Engineer: What is the target, and where does the binder sit?

Analyst: It is a DUF523 domain-containing protein from Eubacteriales. A 91-residue minibinder lies across a patch of its helices, strands and loops. All structures and binding outcomes here are computed estimates, and none has been measured.

Engineer: The target sequence is MRPVWLVSACLLGERCRYDGGHCYDPAVEELKKRADVVPVCPETLGGLEAPRAPSEIVGGTGADVWNGTAKVLDAEGRDRTQAFLTGAKKAMEICKRCGAHSALVKSNSPSCGYGTIYDGSFGDTKRGGNGVFTQLLLDRGVRVVCDGDAAVRR

The starting binder is QEEEEETEEERKLRLFYRYLQYLLYLQSKDEDFDEEEEEELERLFENMKINALKYKQGKISFDEFKEATSGLSKYSNFQKMIYSYARFLFQ

Modelled complex:
């Protein structure tokens, strides 16, 4: 049976980013040859539109959002925490239903960032940590690979 | 001794149908659809399956597929995800 991979939808060319754009990654075509690909956009699943004000995790990382000690705010000061949590849960249900054990995620994203995320200052600076959805994936034992990582080709 | 052998084309259709079915289920749950709305959603789902097959077969264009299934936007906030995936799978 072919493995199933969850992929951040913008990497497949879906215009679901905060700026209304996409970040299509041609590495997805190589992954498609050896895996079934299923796209998710946790922010859209959580009810957010594209375009929208950009969001950053404030006061911590995605783990801290799940623990209730950090929030997700957009650049206009709106609290998006519940949308991010709801979207991550819906994306995780897709992951479970399709039987995915691996995910290709978009770097630096407050939902999908893996290892590095923006630090909540809205000043183009980063911290170590994971996005809200990526943290859930990791907690559930899903292998996470970032866009541009050589591990995508394996 | 018949072995199950799913062609690549059949697998792509199954992936799309499963994805579609789940997103429509989320819409129904999120909006708390009544019995009449659920029945209409089932008709929409069948229409999507018919036209997705035509699109996969090259019998209609992507724009024609979207037009033939335009009722989707009335019942799903996830139509962008659904059409994007269909194009990814069948293009």
């Amino acid at each position: 049976m072919r493995p199933v991979w969850l992929v951040s939808a913008c990497l497949l060319g879906e215009r679901c980013r905060y700026d209304g754009g996409h970040c299509y990654d041609p590495a997805v075509e190589e992954l498609k040859k050896r895996a079934d690909v299923v796209p998710v956009c946790p922010e859209t699943l959580g009810g957010l539109e594209a375009p929208r004000a950009p969001s950053e995790i404030v006061g911590g990382t995605g783990a801290d959002v799940w623990n209730g000690t950090a929030k997700v705010l957009d650049a206009e000061g709106r609290d998006r925490t519940q949308a991010f949590l709801t979207g991550a849960k819906k994306a995780m249900e897709i992951c479970k239903r399709c039987g995915a054990h691996s995910a290709l995620v978009k770097s630096n994203s407050p939902s999908c960032g893996y290892g590095t995320i923006y630090d909540g200052s809205f000043g183009d600076t980063k911290r170590g940590g994971n996005g809200v959805f990526t943290q859930l994936l990791l907690d559930r034992g899903v292998r996470v690979v970032c866009d541009g990582d050589a591990a995508v080709r394996r | 001794q018949e072995e199950e052998e799913e062609t690549e084309e059949e697998r792509k259709l199954r992936l799309f149908y499963r994805y579609l079915q789940y997103l429509l289920y989320l819409q129904s749950k999120d909006e708390d659809f009544d019995e009449e709305e659920e029945e209409e959603l089932e008709r929409l789902f069948e229409n999507m399956k018919i036209n997705a097959l035509k699109y996969k077969q090259g019998k209609i264009s992507f724009d024609e597929f979207k037009e033939a299934t335009s009722g989707l936007s009335k019942y799903s906030n996830f139509q962008k995800m659904i059409y994007s995936y269909a194009r990814f799978l069948f293009q």

The first mutant has binder substitutions Y19V, Y22W and Y85D. Y19 and Y85 rest on target V38 and P39 and hydrogen-bond to target backbone, while Y22 touches target E93, I94 and R97. Does predicted binding rise?

Analyst: No, it falls steeply, leaving no reliable pose. Removing two tyrosines that both pack and hydrogen-bond may be responsible, though W22 could contribute.

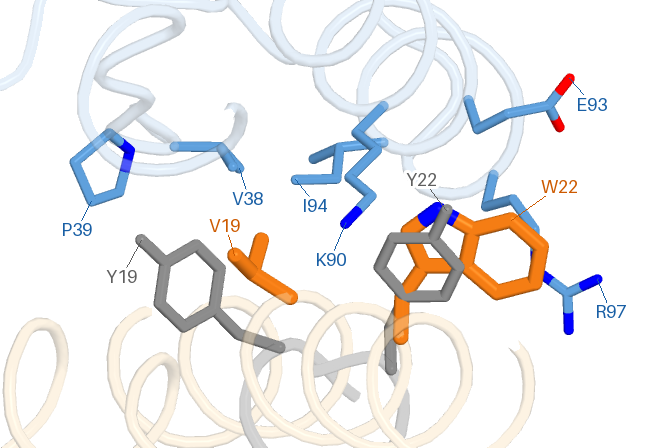
Y22W and Y19V near target V38, P39 and R97, with old side chains gray, new ones orange and target residues blue. Only one of the repeated predictions is pictured each time, with dashes for its possible hydrogen bonds; the text follows the consensus of the predictions, so the two can differ.

Engineer: Back on the starting design, take S84V with F88A. S84 touches target E14, and F88 nestles among target L12, V28, K32 and V37. Which way does predicted binding move?

Analyst: Sharply downward, with no dependable placement. Alanine probably leaves that largely hydrophobic pocket empty, but valine's effect isn't separable.

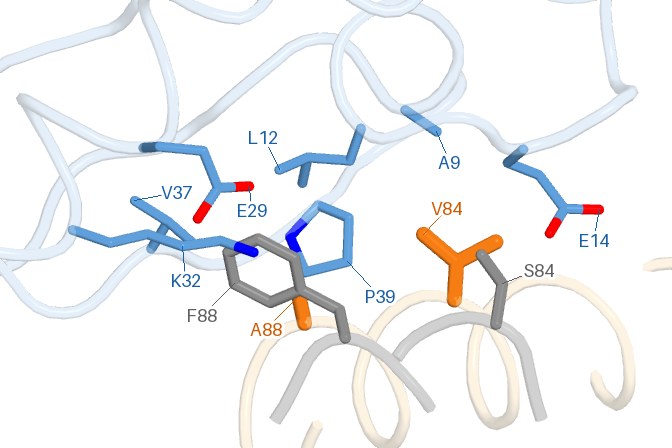
F88A and S84V near target L12, E14, K32 and V37.

Engineer: Is predicted binding preserved with R18Y and F78L? R18 grazes target R97, and F78 lies against target T44 and L45.

Analyst: No, it's reduced. Y18 makes no lasting contact, and L78 only brushes L45. Either substitution could account for the loss.

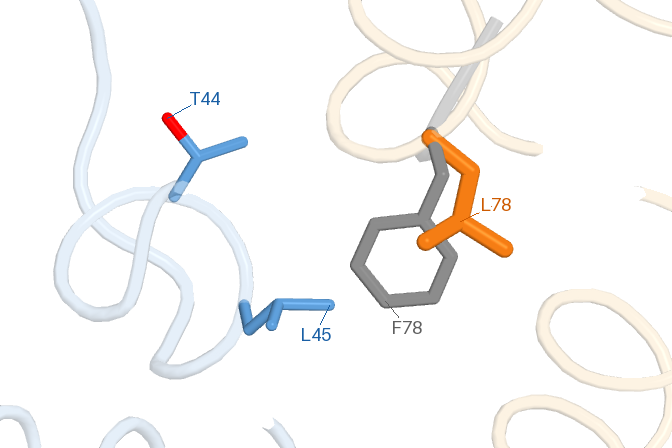
F78L beside target T44 and L45.

Engineer: Y22Q, Y85V and F88Y alter the rings contacting target R97, P39 and L12, respectively. Does modelled binding rise?

Analyst: No, it drops heavily, and no convincing pose emerges. Valine cannot supply Y85's hydrogen bond, and Y88 brings a hydroxyl to a greasy pocket, but these explanations remain untested individually.

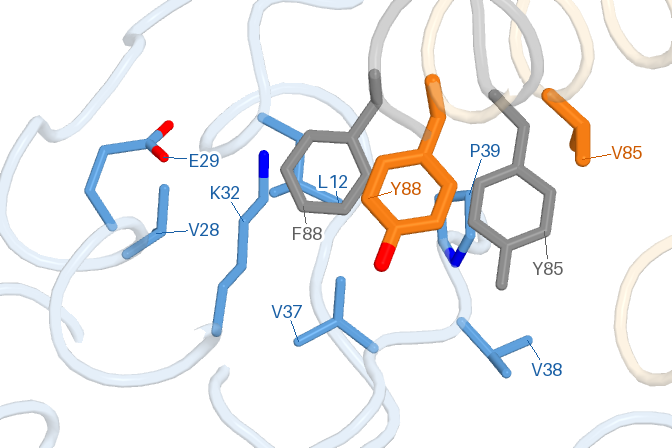
F88Y and Y85V near target L12, V28, V37 and P39.

Engineer: Where does Y22Q alone push predicted binding? That tyrosine in helix 1 spans target E93, I94 and R97.

Analyst: Upward, making this the best design so far. Q22 keeps only the R97 contact, and binder F78 loses target T44, so contacts don't explain the gain. A slimmer side chain may fit more easily. The previous failure now points toward positions 85 and 88.

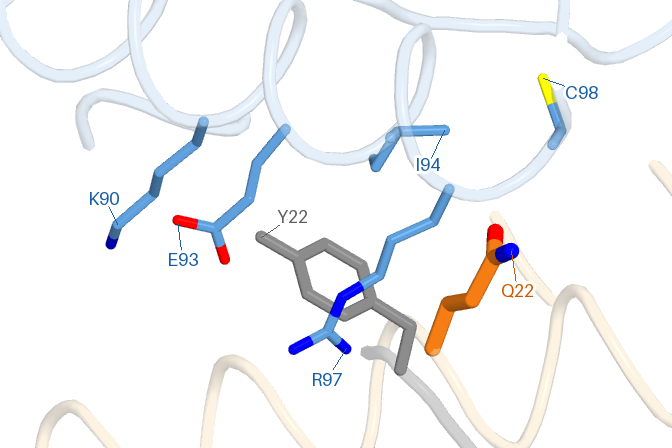
Y22Q beside target E93, I94 and R97.

Engineer: Keeping Q22, add F88T, replacing the ring among target L12, V28, K32 and V37. Is binding expected to hold?

Analyst: No, it weakens. T88 merely skims L12 and K32, and the backbone hydrogen bond to K32 disappears. Binder M81 and Y85 also lose some packing. Threonine is probably too small and polar to anchor this end of helix 4.

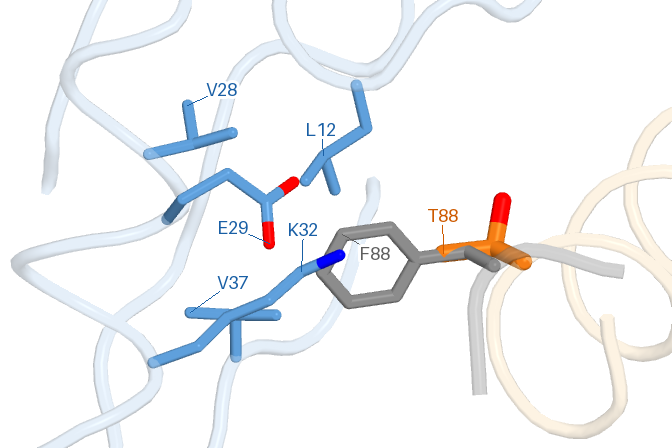
F88T among target L12, V28, K32 and V37.

Engineer: Consider E3D, L15Q and L23A. E3 has no stable target contact, L15 leans on target D36, and L23 grazes target L45 and I94. Does predicted binding increase?

Analyst: No, it plunges, and the binder has no trustworthy pose. Losing two leucines may undermine helix 1's packing, though no single substitution can be blamed.

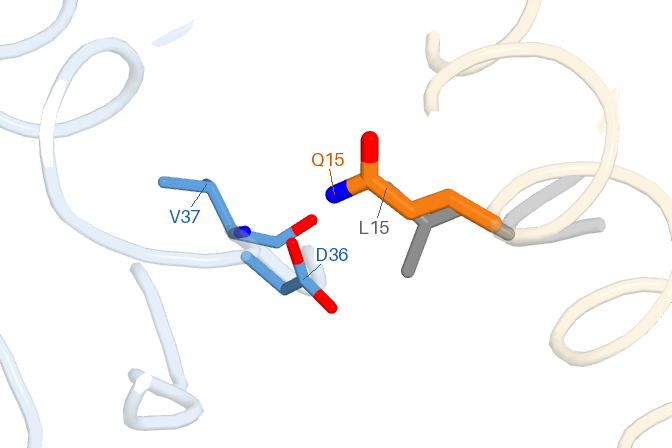
L15Q beside target D36 and V37.

Engineer: Now L23Y, F78Y and F88L. L23 and F78 both reach target L45, and F88 occupies its pocket by target L12. In which direction does modelled binding go?

Analyst: Far downward. Y23 presses against target L45 and I94, and Y78 retains L45. However, L88 keeps only target K32 and V37, and binder M81 loses L45. An underfilled pocket is a plausible contributor.

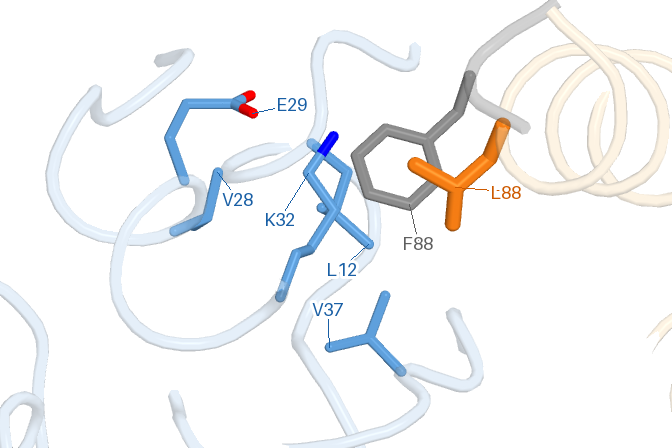
F88L among target L12, V28, K32 and V37.

Engineer: Does predicted binding survive F78L, K80H and S84G? F78 touches target L45, K80 hydrogen-bonds to target R15's backbone, and S84 rests on target E14.

Analyst: It survives and improves, so all three join Q22 in the best design so far. L78 and H80 make only glancing contacts, but G84's backbone hydrogen-bonds to E14, and binder N77's to target T44. Smaller side chains may let helix 4 settle closer. F78L also appeared in a losing mutant, so its own contribution is unclear.

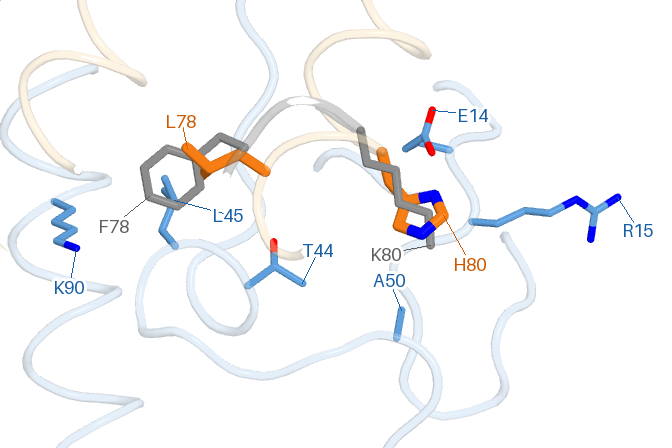
K80H and F78L near target E14, R15, L45 and A50.

Engineer: On that design, take R11Y, D30N and M81A. R11 and D30 form salt bridges with target D36 and K90, respectively, and M81 covers target V40, C41 and L45. Does predicted binding climb?

Analyst: No, it collapses, without a credible pose. Two charge pairs and a hydrophobic contact are removed together, and any of them could matter.

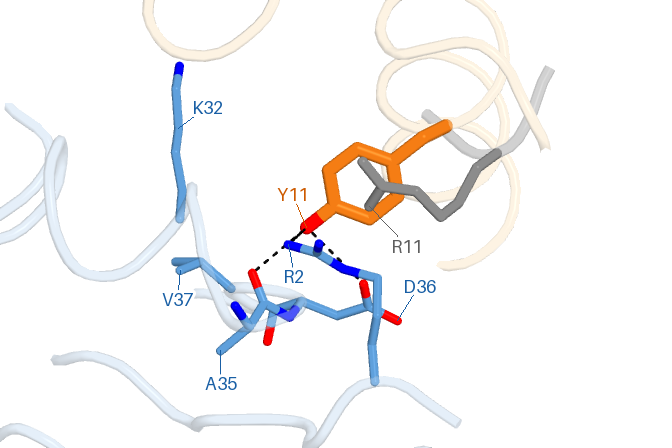
R11Y near target R2 and D36.

Engineer: Which way do S76P, L78V and F88R send predicted binding? S76 and L78 lightly touch target E49 and L45, respectively, while F88 contacts target L12, K32 and V37.

Analyst: Steeply down, with no settled pose. Arginine likely suits neither the hydrophobic pocket nor the positive K32, although proline might also distort the binder's loop.

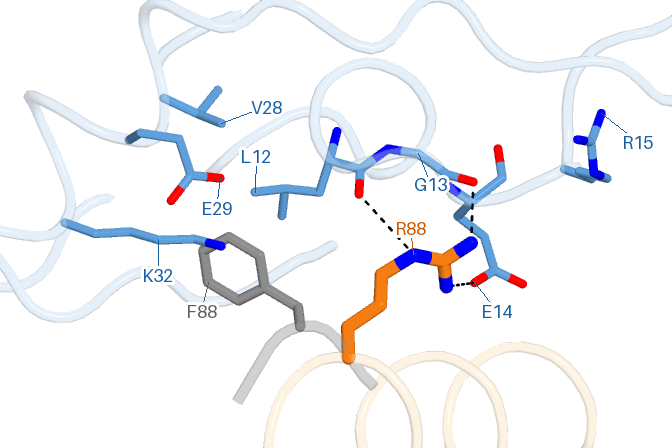
F88R near target L12, V28 and K32.

Engineer: Is modelled binding retained with R11Y, Q22Y and Y85F? R11 pairs with target D36, Q22 touches target R97, and Y85 hydrogen-bonds to target V37's backbone.

Analyst: No, it declines. Y11 hydrogen-bonds to target R2 and D36, and Y22 reaches target V38, R97 and C98. But F85, lacking the hydroxyl, keeps only target P39, and binder D30 loses its salt bridge. Those losses may count, as may restoring the tyrosine whose removal helped earlier.

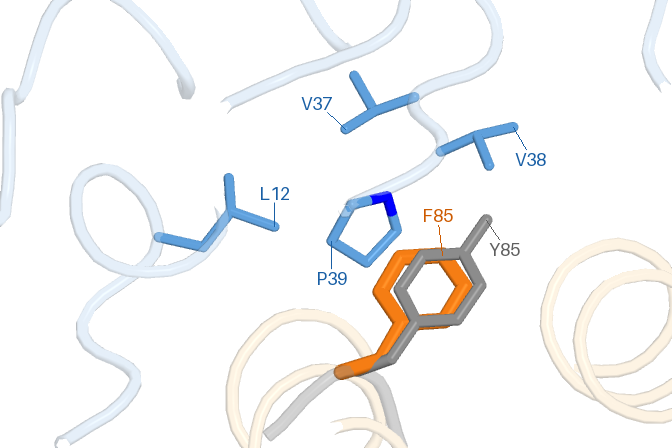
Y85F beside target V37, V38 and P39.

Engineer: Take Y25D with M81H. Y25 brushes target R97, and M81 lies over target V40, C41 and L45. Does predicted binding go up?

Analyst: No, it goes down. D25 forms a salt bridge with R97, and H81 retains the packing while hydrogen-bonding to C41's backbone. Binder N77 loses its bond to target T44. The contacts leave this largely unexplained, though burying a polar histidine may be costly.

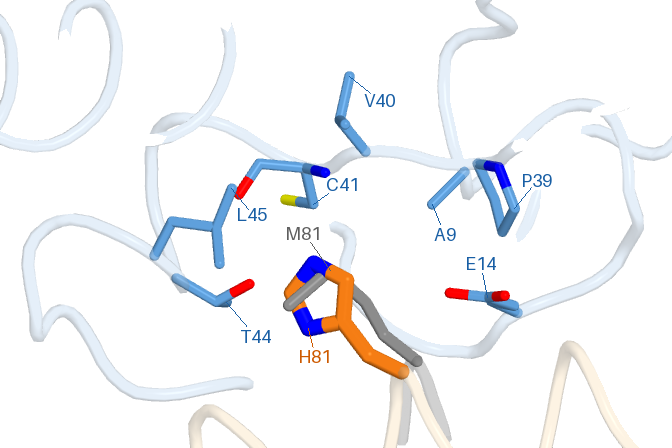
M81H among target V40, C41, T44 and L45.

Engineer: What about L23N alone? The leucine only skims target L45 and I94. Which way does predicted binding shift?

Analyst: Strongly downward, although N23 skims the same residues. Leucine may support the binder's own helical packing or shelter this hydrophobic edge from water. Asparagine would do either poorly.

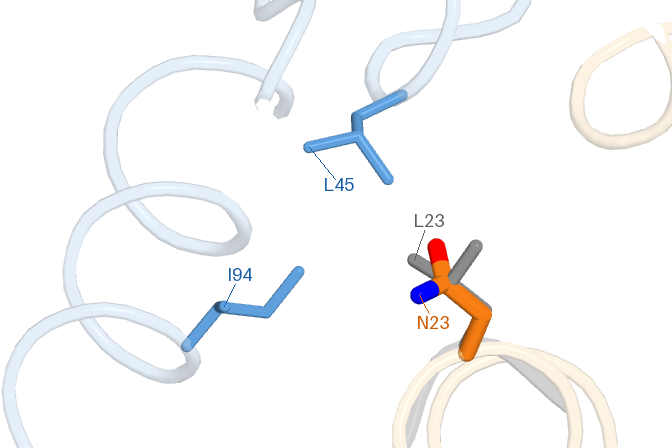
L23N between target L45 and I94.

Engineer: Does modelled binding withstand R11Q and M81S? R11 pairs with target D36, and M81 covers target V40, C41 and L45.

Analyst: No, it's greatly reduced. Q11 has no persistent contact, and S81 trades the packing for a hydrogen bond to target E14. One polar bond probably cannot replace both a salt bridge and a covered hydrophobic patch.

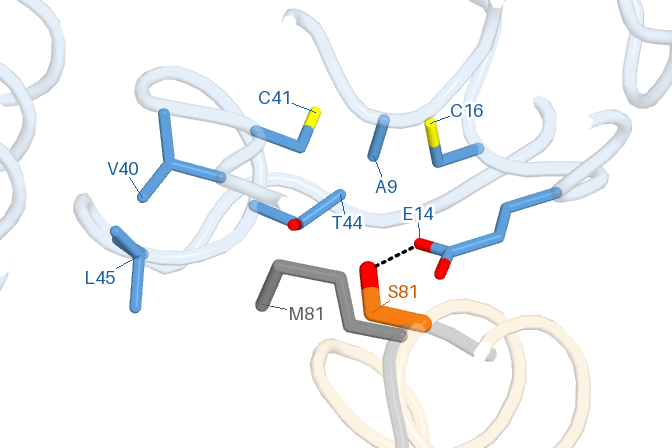
M81S near target E14, V40, C41 and L45.

Engineer: Consider Q22L with H80G. Q22 rests on target R97, and H80 grazes target E14, R15 and A50. Does predicted binding rise?

Analyst: Yes, and both carry forward into the best design so far. L22 still contacts R97, while G80 just brushes E14. Binder L78 now packs against target L45, M81 gains target T44, and N77 hydrogen-bonds to target L48's backbone. Leucine may suit arginine's hydrocarbon stem, and glycine may make room for its neighbors, but the credit is shared.

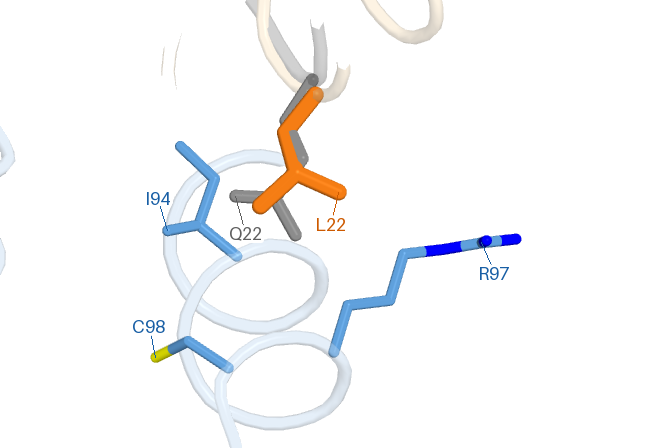
Q22L beside target I94, R97 and C98.

Engineer: Where do G84R and Y85I take predicted binding? G84's backbone hydrogen-bonds to target E14, and Y85 contacts target V37 and P39, hydrogen-bonding to V37's backbone.

Analyst: Far downward, despite a salt bridge from R84 to E14. I85 keeps only P39, and binder N77 loses its hydrogen bonds to target T44 and L48. Arginine's bulk may displace the helix, and isoleucine cannot replace tyrosine's hydroxyl.

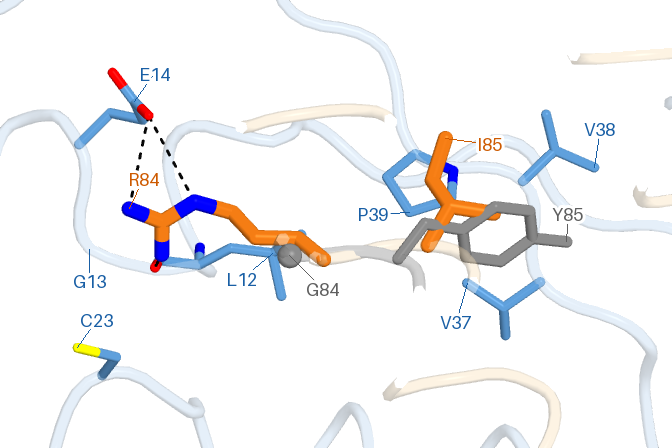
G84R and Y85I near target L12, E14, V37 and P39.

Engineer: Which design comes out best overall?

Analyst: The one carrying Y22L, F78L, K80G and S84G relative to the start. Its predicted binding is far better, and its modelled interface is confident. The sequence is QEEEEETEEERKLRLFYRYLQLLLYLQSKDEDFDEEEEEELERLFENMKINALKYKQGKISFDEFKEATSGLSKYSNLQGMIYGYARFLFQ

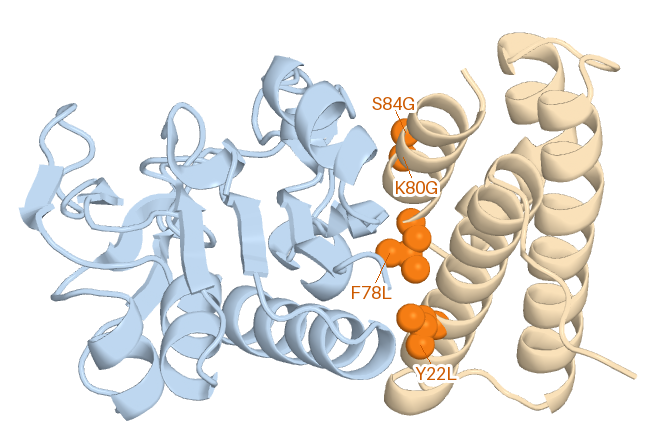
The final complex, with the target pale blue, the binder pale orange and side chains that differ from the start as orange spheres.

Engineer: So what does this target want from a binder?

Analyst: The predictions favor F88 filling the pocket of target L12, V28, K32 and V37, and hydrophobic M81 covering target V40, C41, T44 and L45. They favor tyrosines at binder 19 and 85, which pack and hydrogen-bond along the target's V37 to P39 strand. Binder R11 and D30 supply complementary charges for target D36 and K90. Of these, only F88 is changed alone, so the rest are less certain.

The best design also has leucines at 22 and 78, glycines at 80 and 84, and the original L23, which matters despite its light contact. The predictions argue against tyrosine at 22, small or polar replacements at 23, 81 and 88, and giving up existing packing or backbone hydrogen bonds for a new salt bridge.